Target: HMA domain-containing protein, which may be one domain of a longer protein, with sequence MIGGTVFQVTGMTCSHCEASVEKAVSAIDGIKAVKANASKGEIKVKGDLTEEVVKKIKEAVSEAGFSVKD
Starting binder, a 91-residue minibinder: SMRRAFAEAVVEEFSGENMRDVMREVREFARRESGVELSEEKLREAIEDHLREHAKNAAERGLTPEEAAREFHEIVKEQPGPMRAIIAAAQ

Every structure and every binding outcome here is computed, not measured, and any of them could be wrong.

## Trial 1: E53K + N57Q + R84H

What happens when three polar contacts change together? On the binder's helix 2, E53 packs on the target's C14 and hydrogen-bonds to the backbone of its S15, while N57 packs on the target's S39. On helix 4, R84 hydrogen-bonds to the backbone of the target's E63 and A64. The trial makes all three substitutions in the starting design.

Result: the trio is predicted to bind much worse, and the starting design stays the best. The model no longer settles on a placement for the binder, so there are no new contacts to read. One plausible factor is E53K, which swaps a negative charge for a positive one, but the trial cannot separate the three.

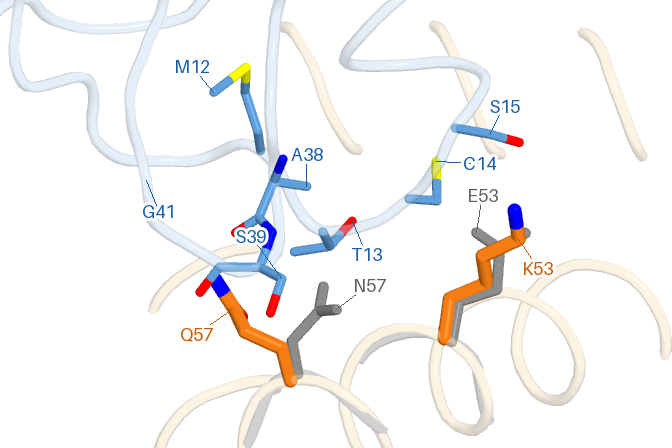
N57Q and E53K laid onto the earlier design's pose, old side chains gray, new ones orange, with the target's T13, C14, S15 and S39 in blue. Dashes in these pictures mark polar contacts in a single prediction; only those that persist from model to model count as bonds in the text.

## Trial 2: F72S + I75L + G81T

How much do two greasy side chains and a glycine matter? On helix 3, F72 packs on the target's T13, and I75 packs on its G11 and T13. On helix 4, G81 pairs backbone to backbone with the target's G65.

Result: the modelled interaction gets far weaker, so nothing is carried forward. Again no dependable placement emerges. F72S likely costs something, since a small polar side chain replaces a large aromatic one, though the blame may be shared.

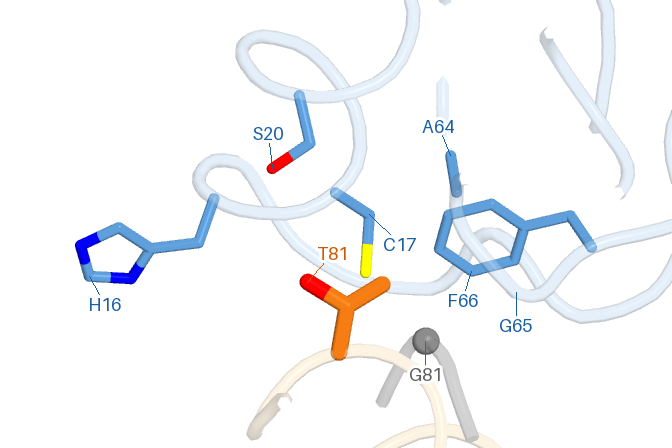
G81T, with the target's A64, G65 and F66.

## Trial 3: E53D + P80K + P82R

Can the binder's helix 4 trade prolines for positive charges? P80 packs on the target's G65 and P82 on its F66. On helix 2, E53 is shortened by one carbon to D53, keeping its charge.

Result: this variant greatly underperforms the best design so far in silico, which remains the starting design. The pose is lost once more. The likeliest reason is that two long, charged side chains replace compact, nonpolar ones, but E53D came along too and is not cleared by this trial.

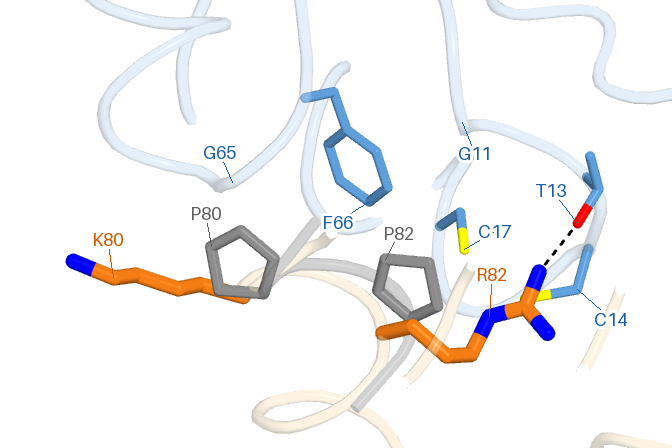
P82R and P80K, with the target's G65 and F66.

## Trial 4: Q79Y

What does an aromatic ring do in the loop before helix 4? Q79 makes one hydrogen bond, to the target's S67. This time the substitution stands alone.

Result: Q79Y is predicted to strengthen binding by a large margin, and it becomes the best design so far. Y79 gives up S67, hydrogen-bonds to the target's T10 and packs on T10, G11 and F66. Tyrosine probably suits this spot because it offers both a broad aromatic surface and a polar hydroxyl.

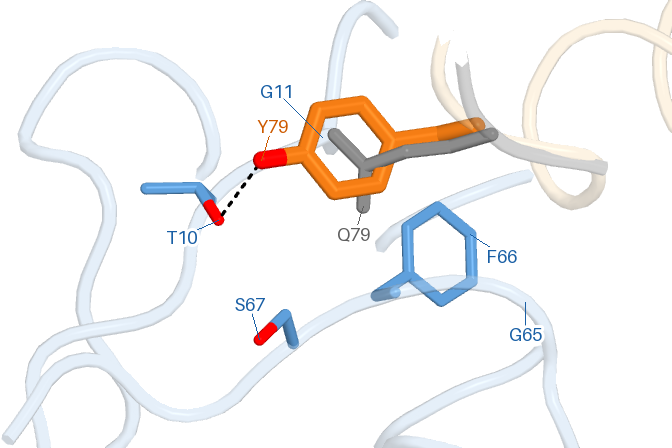
Q79Y, with the target's T10, G11, F66 and S67.

## Trial 5: E53D + R61N + A85T

Do smaller adjustments around the interface add up? E53 now packs on the target's C14 and hydrogen-bonds to S15, both its side chain and its backbone. R61, also on helix 2, hydrogen-bonds to the backbone of the target's S39. A85, on helix 4, packs on the target's H16.

Result: the triple variant is expected to be a stronger binder, and all three substitutions are carried forward. D53 keeps C14 and the S15 side chain but not the S15 backbone bond; N61 and T85 keep their predecessors' contacts. Nearby, H50 now packs on the target's H16, H54 bonds to the backbone of T13, and P82 reaches C17. Those added contacts may explain the gain, but no single substitution can claim it.

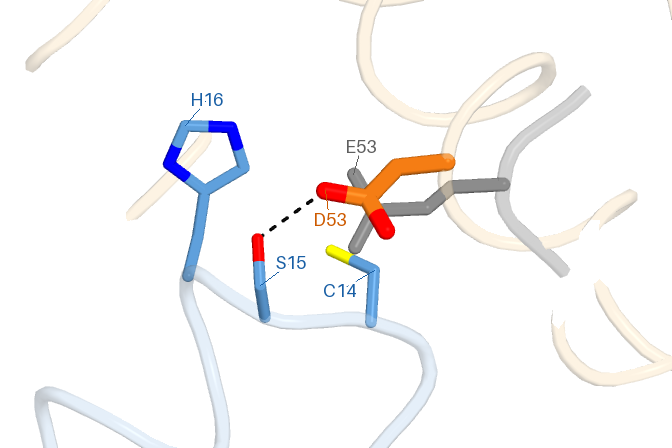
E53D, with the target's C14, S15 and H16.

## Trial 6: E28A + I75V + Y79N

Is the ring at position 79 still needed? Y79 holds the target's T10, G11 and F66. I75 packs on the target's G11 and T13, and E28, on helix 1, touches nothing on the target.

Result: the modelled interaction gets weaker, so Y79 and its companions stay. V75 keeps both contacts and A28 remains remote, but N79 packs only on G11. The smaller, non-aromatic side chain probably covers too little of the target.

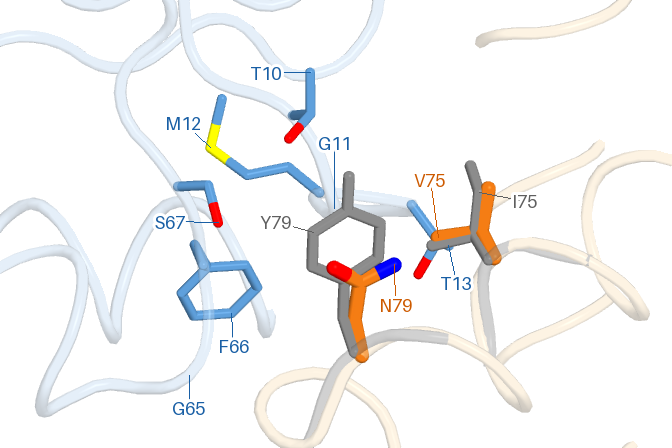
Y79N and I75V, with the target's T10, G11, T13 and F66.

## Trial 7: N57H + F72M + Y79H

Could histidine, a smaller ring, stand in for tyrosine? Besides Y79, this trial changes N57, which hydrogen-bonds to the backbone of the target's T13 and packs on S39, and F72, which packs on T13.

Result: binding is predicted to be much worse, and the best design so far is unchanged. Yet H79 retains every listed contact of Y79, and M72 still packs on T13. H57 loses the T13 backbone bond but packs on A38 and S39 and bonds to S39. H50 drops the target's H16 and bonds to T13, while T85 gains C17. These contacts do not account for so large a drop.

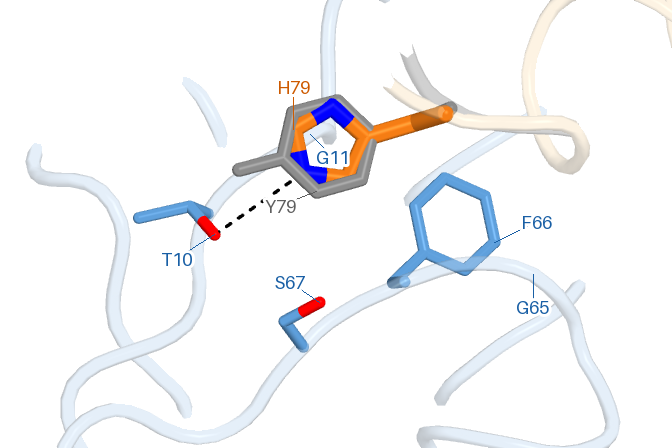
Y79H, with the target's T10, G11 and F66.

## Trial 8: D53F

What if the acid on helix 2 becomes a large aromatic? D53 packs on the target's C14 and hydrogen-bonds to S15. Nothing else changes.

Result: D53F alone is predicted to weaken binding severely, so D53 is kept. The model offers no trustworthy pose. Phenylalanine is bulkier and cannot replace the acid's hydrogen bond, which likely explains the loss.

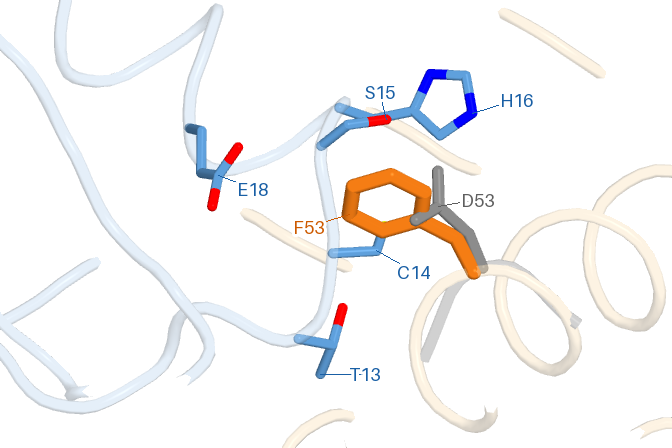
D53F laid onto the earlier design's pose, with the target's C14, S15 and H16.

## Trial 9: H54I + G81N + P82V

Can three neighbors of the target's T13, G65 and F66 be replaced at once? H54 hydrogen-bonds to the backbone of T13, G81 pairs its backbone with that of G65, and P82 packs on C17 and F66.

Result: the variant is expected to be a far weaker binder, and none of it is kept. With no reliable pose, contacts cannot be compared. H54I does remove a side chain able to hydrogen-bond, a probable cost, but the share of each substitution is unknown.

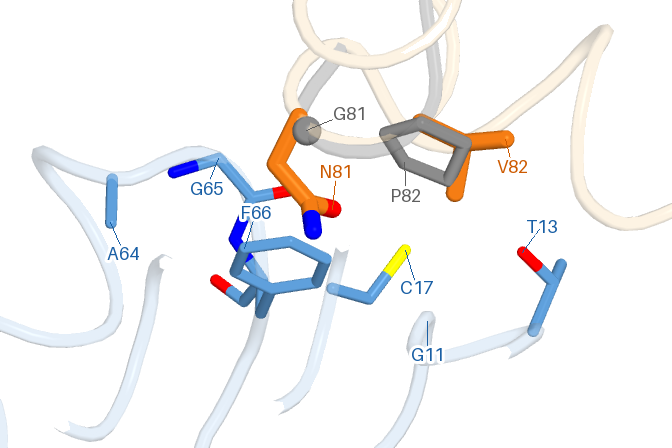
G81N and P82V laid onto the earlier design's pose, with the target's C17, G65 and F66.

## Trial 10: N57S + F72W + P80V

What if N57 shrinks, F72 grows and P80 gives way to valine? N57 holds the target's T13 backbone and S39, F72 packs on T13, and P80 packs on G65.

Result: the trio underperforms the best design so far in silico, which stands. S57 still packs on S39 but loses the T13 bond, W72 keeps T13, and V80 only grazes G65. T85 gains C17. Serine's shorter side chain may be part of the problem.

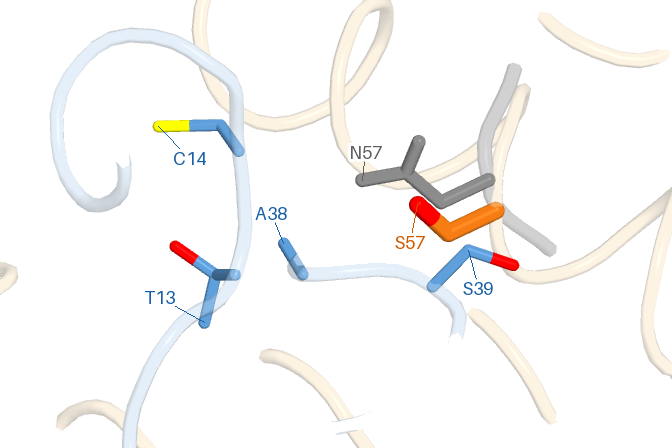
N57S, with the target's T13, A38 and S39.

## Trial 11: D49E

Does one extra carbon help an acid at the edge? D49, on helix 2, has no lasting contact with the target.

Result: predicted binding is essentially unchanged, and D49 stays. E49 makes only a glancing contact with the target's H16. The charge is the same, so a small effect is unsurprising.

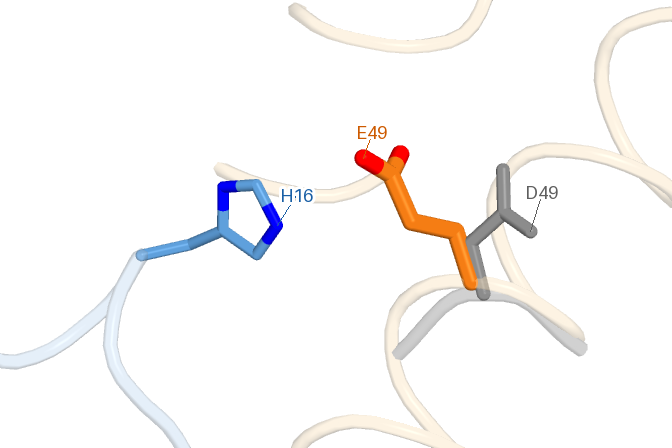
D49E, with the target's H16.

## Trial 12: H54S + Y79Q + T85M

What follows when position 79 returns to glutamine amid other changes? H54 bonds to the target's T13 backbone, Y79 holds T10, G11 and F66, and T85 packs on H16.

Result: the modelled interaction gets much weaker, and the substitutions are dropped. S54 packs on T13 without the bond, Q79 keeps G11 and bonds to S67, and M85 still packs on H16. Elsewhere, H50 loses H16, F72 loses T13 and P82 loses C17. Losing the tyrosine's aromatic surface is a likely contributor, not a proven sole cause.

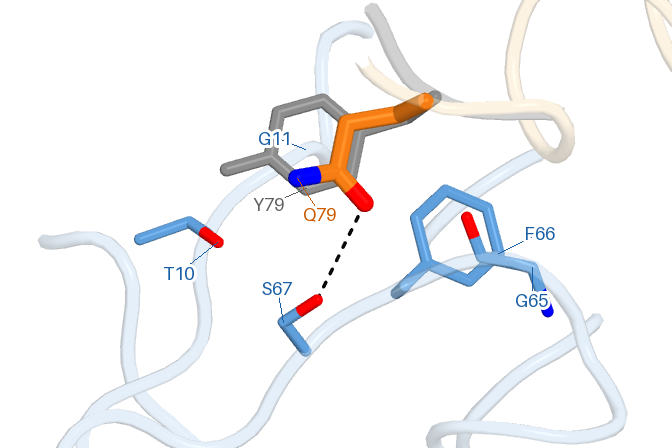
Y79Q, with the target's T10, G11, F66 and S67.

## Trial 13: R24S

Does a charge matter far from the interface? R24, on helix 1, makes no contact with the target.

Result: no real difference is predicted, and R24 is retained. S24 makes no contact either, which fits the neutral outcome.

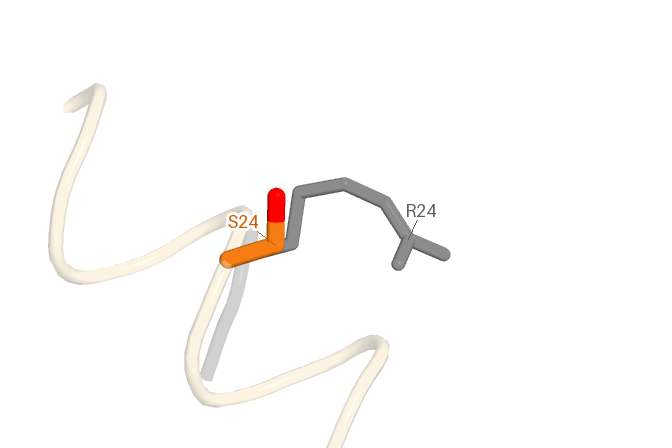
R24S, with no target residue close enough to be drawn.

## Trial 14: N57T + I75W + G81S

Can these three positions take a branched, a bulky and a small polar side chain? N57 holds the target's T13 backbone and S39, I75 packs on G11 and T13, and G81 pairs with the G65 backbone.

Result: binding is predicted to be much worse, so the best design so far holds. No convincing pose survives. Tryptophan's extra size at position 75 is one possible cause among three.

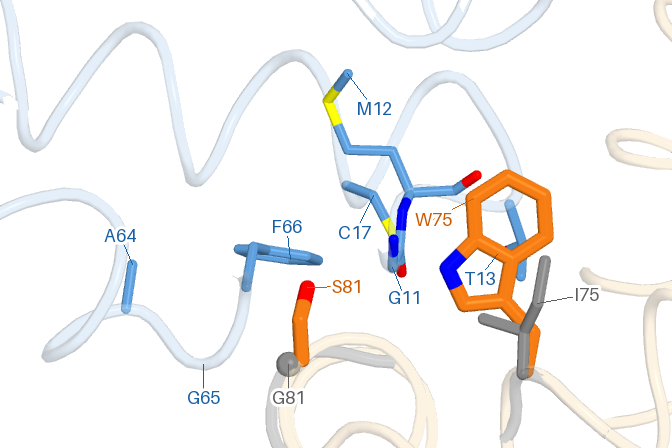
I75W and G81S laid onto the earlier design's pose, with the target's G11, T13 and G65.

## Trial 15: D53Q + I75M + Y79F

What if D53 loses its charge and Y79 only its hydroxyl? D53 touches the target's C14 and S15, I75 packs on G11 and T13, and Y79 holds T10, G11 and F66.

Result: this combination is expected to be a far weaker binder and is set aside. The pose is again unresolved. Removing the charge at 53 may hurt, but the trial cannot isolate it.

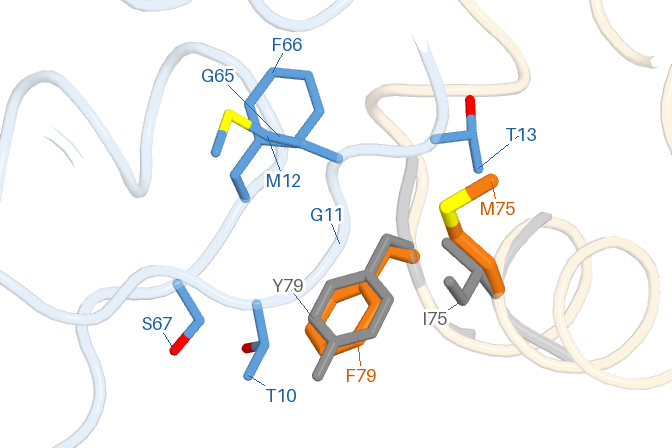
Y79F and I75M laid onto the earlier design's pose, with the target's T10, G11, T13 and F66.

## Trial 16: D53G + F72H + Y79F

Does the phenylalanine at 79 fare differently in other company? D53 packs on the target's C14 and bonds to S15, F72 packs on T13, and Y79 makes its usual contacts.

Result: the variant is predicted to weaken binding greatly, and nothing is adopted. F79 still packs on T10, G11 and F66 but has no hydrogen bond to T10. G53 just brushes T13 and C14, and H72 makes no lasting contact. H50 shifts from H16 to T13, and H54 loses its T13 backbone bond. Glycine has no side chain to replace the acid's, a likely part of the loss.

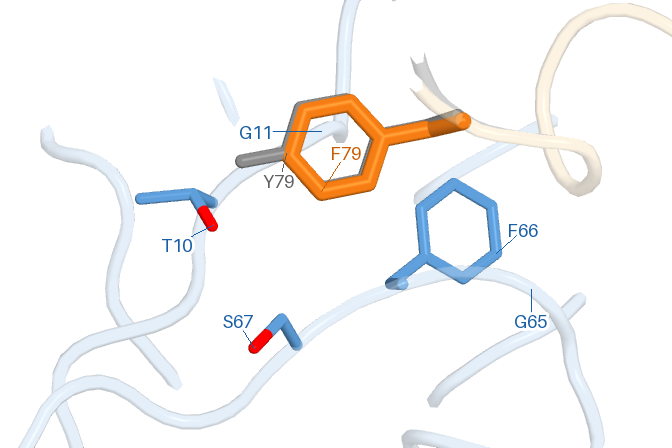
Y79F, with the target's T10, G11 and F66.

## Trial 17: S15T + M23L + A46V

Can residues away from the target influence binding? The binder's S15 and M23, on helix 1, and A46, on helix 2, have no steady target contact.

Result: the trio outperforms the best design so far in silico, and all three substitutions are carried forward. The new residues do not touch the target either, so the contacts do not explain the improvement.

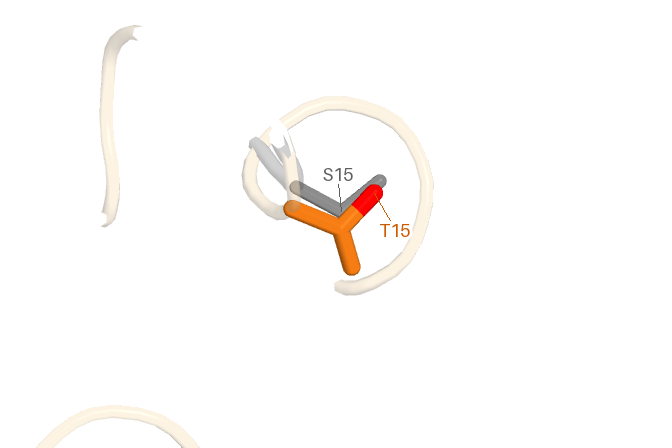
S15T, with no target residue close enough to be drawn.

## The best design overall

The design from trial 17 is the overall best, predicted to bind far better than the start. It carries Q79Y, E53D, R61N, A85T, S15T, M23L and A46V: SMRRAFAEAVVEEFTGENMRDVLREVREFARRESGVELSEEKLREVIEDHLRDHAKNAAENGLTPEEAAREFHEIVKEYPGPMRTIIAAAQ

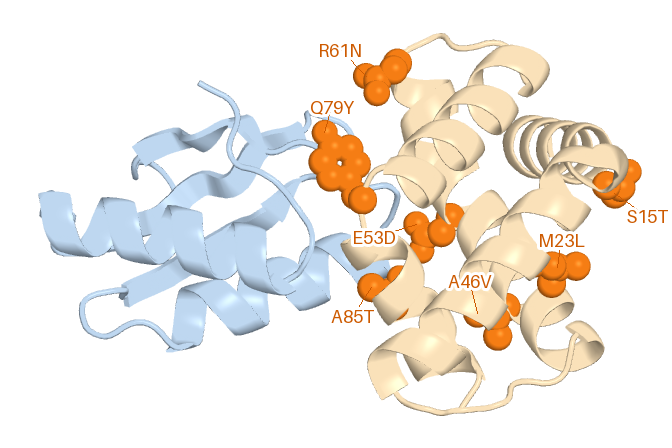
The whole final complex, target pale blue and binder pale orange, with the side chains that differ from the start as orange spheres.

## What this target wants from a binder

The predictions favor helix 2 lying along the target's T13 to H16 and A38 to S39. Position 53 wants a short acid: phenylalanine alone is predicted to be very costly, and lysine, glutamine and glycine appear only in losing combinations. Polar side chains suit 54, 57, 60 and 61. N57 outlasts glutamine, histidine, serine and threonine, though always in mixed trials.

On helix 3, keep F72 and I75 against the target's G11 and T13. Their replacements all sit in losing combinations, so how strict each position is remains open.

The clearest lesson is at 79, where tyrosine beats glutamine on its own by a large margin. It packs on T10, G11 and F66 and bonds to T10. Asparagine, histidine and phenylalanine do not displace it, again in company.

On helix 4, the predictions favor compact P80 and P82, G81 for its backbone pairing with G65, R84 for the backbone of E63 and A64, and a small T85 beside H16 and C17. Avoid long charged side chains at 80 and 82, and be wary of adding a side chain at 81, although no trial tests these positions singly.

Finally, do not ignore residues that never touch the target: changing them can be neutral, or can come with a predicted gain that contacts alone do not explain.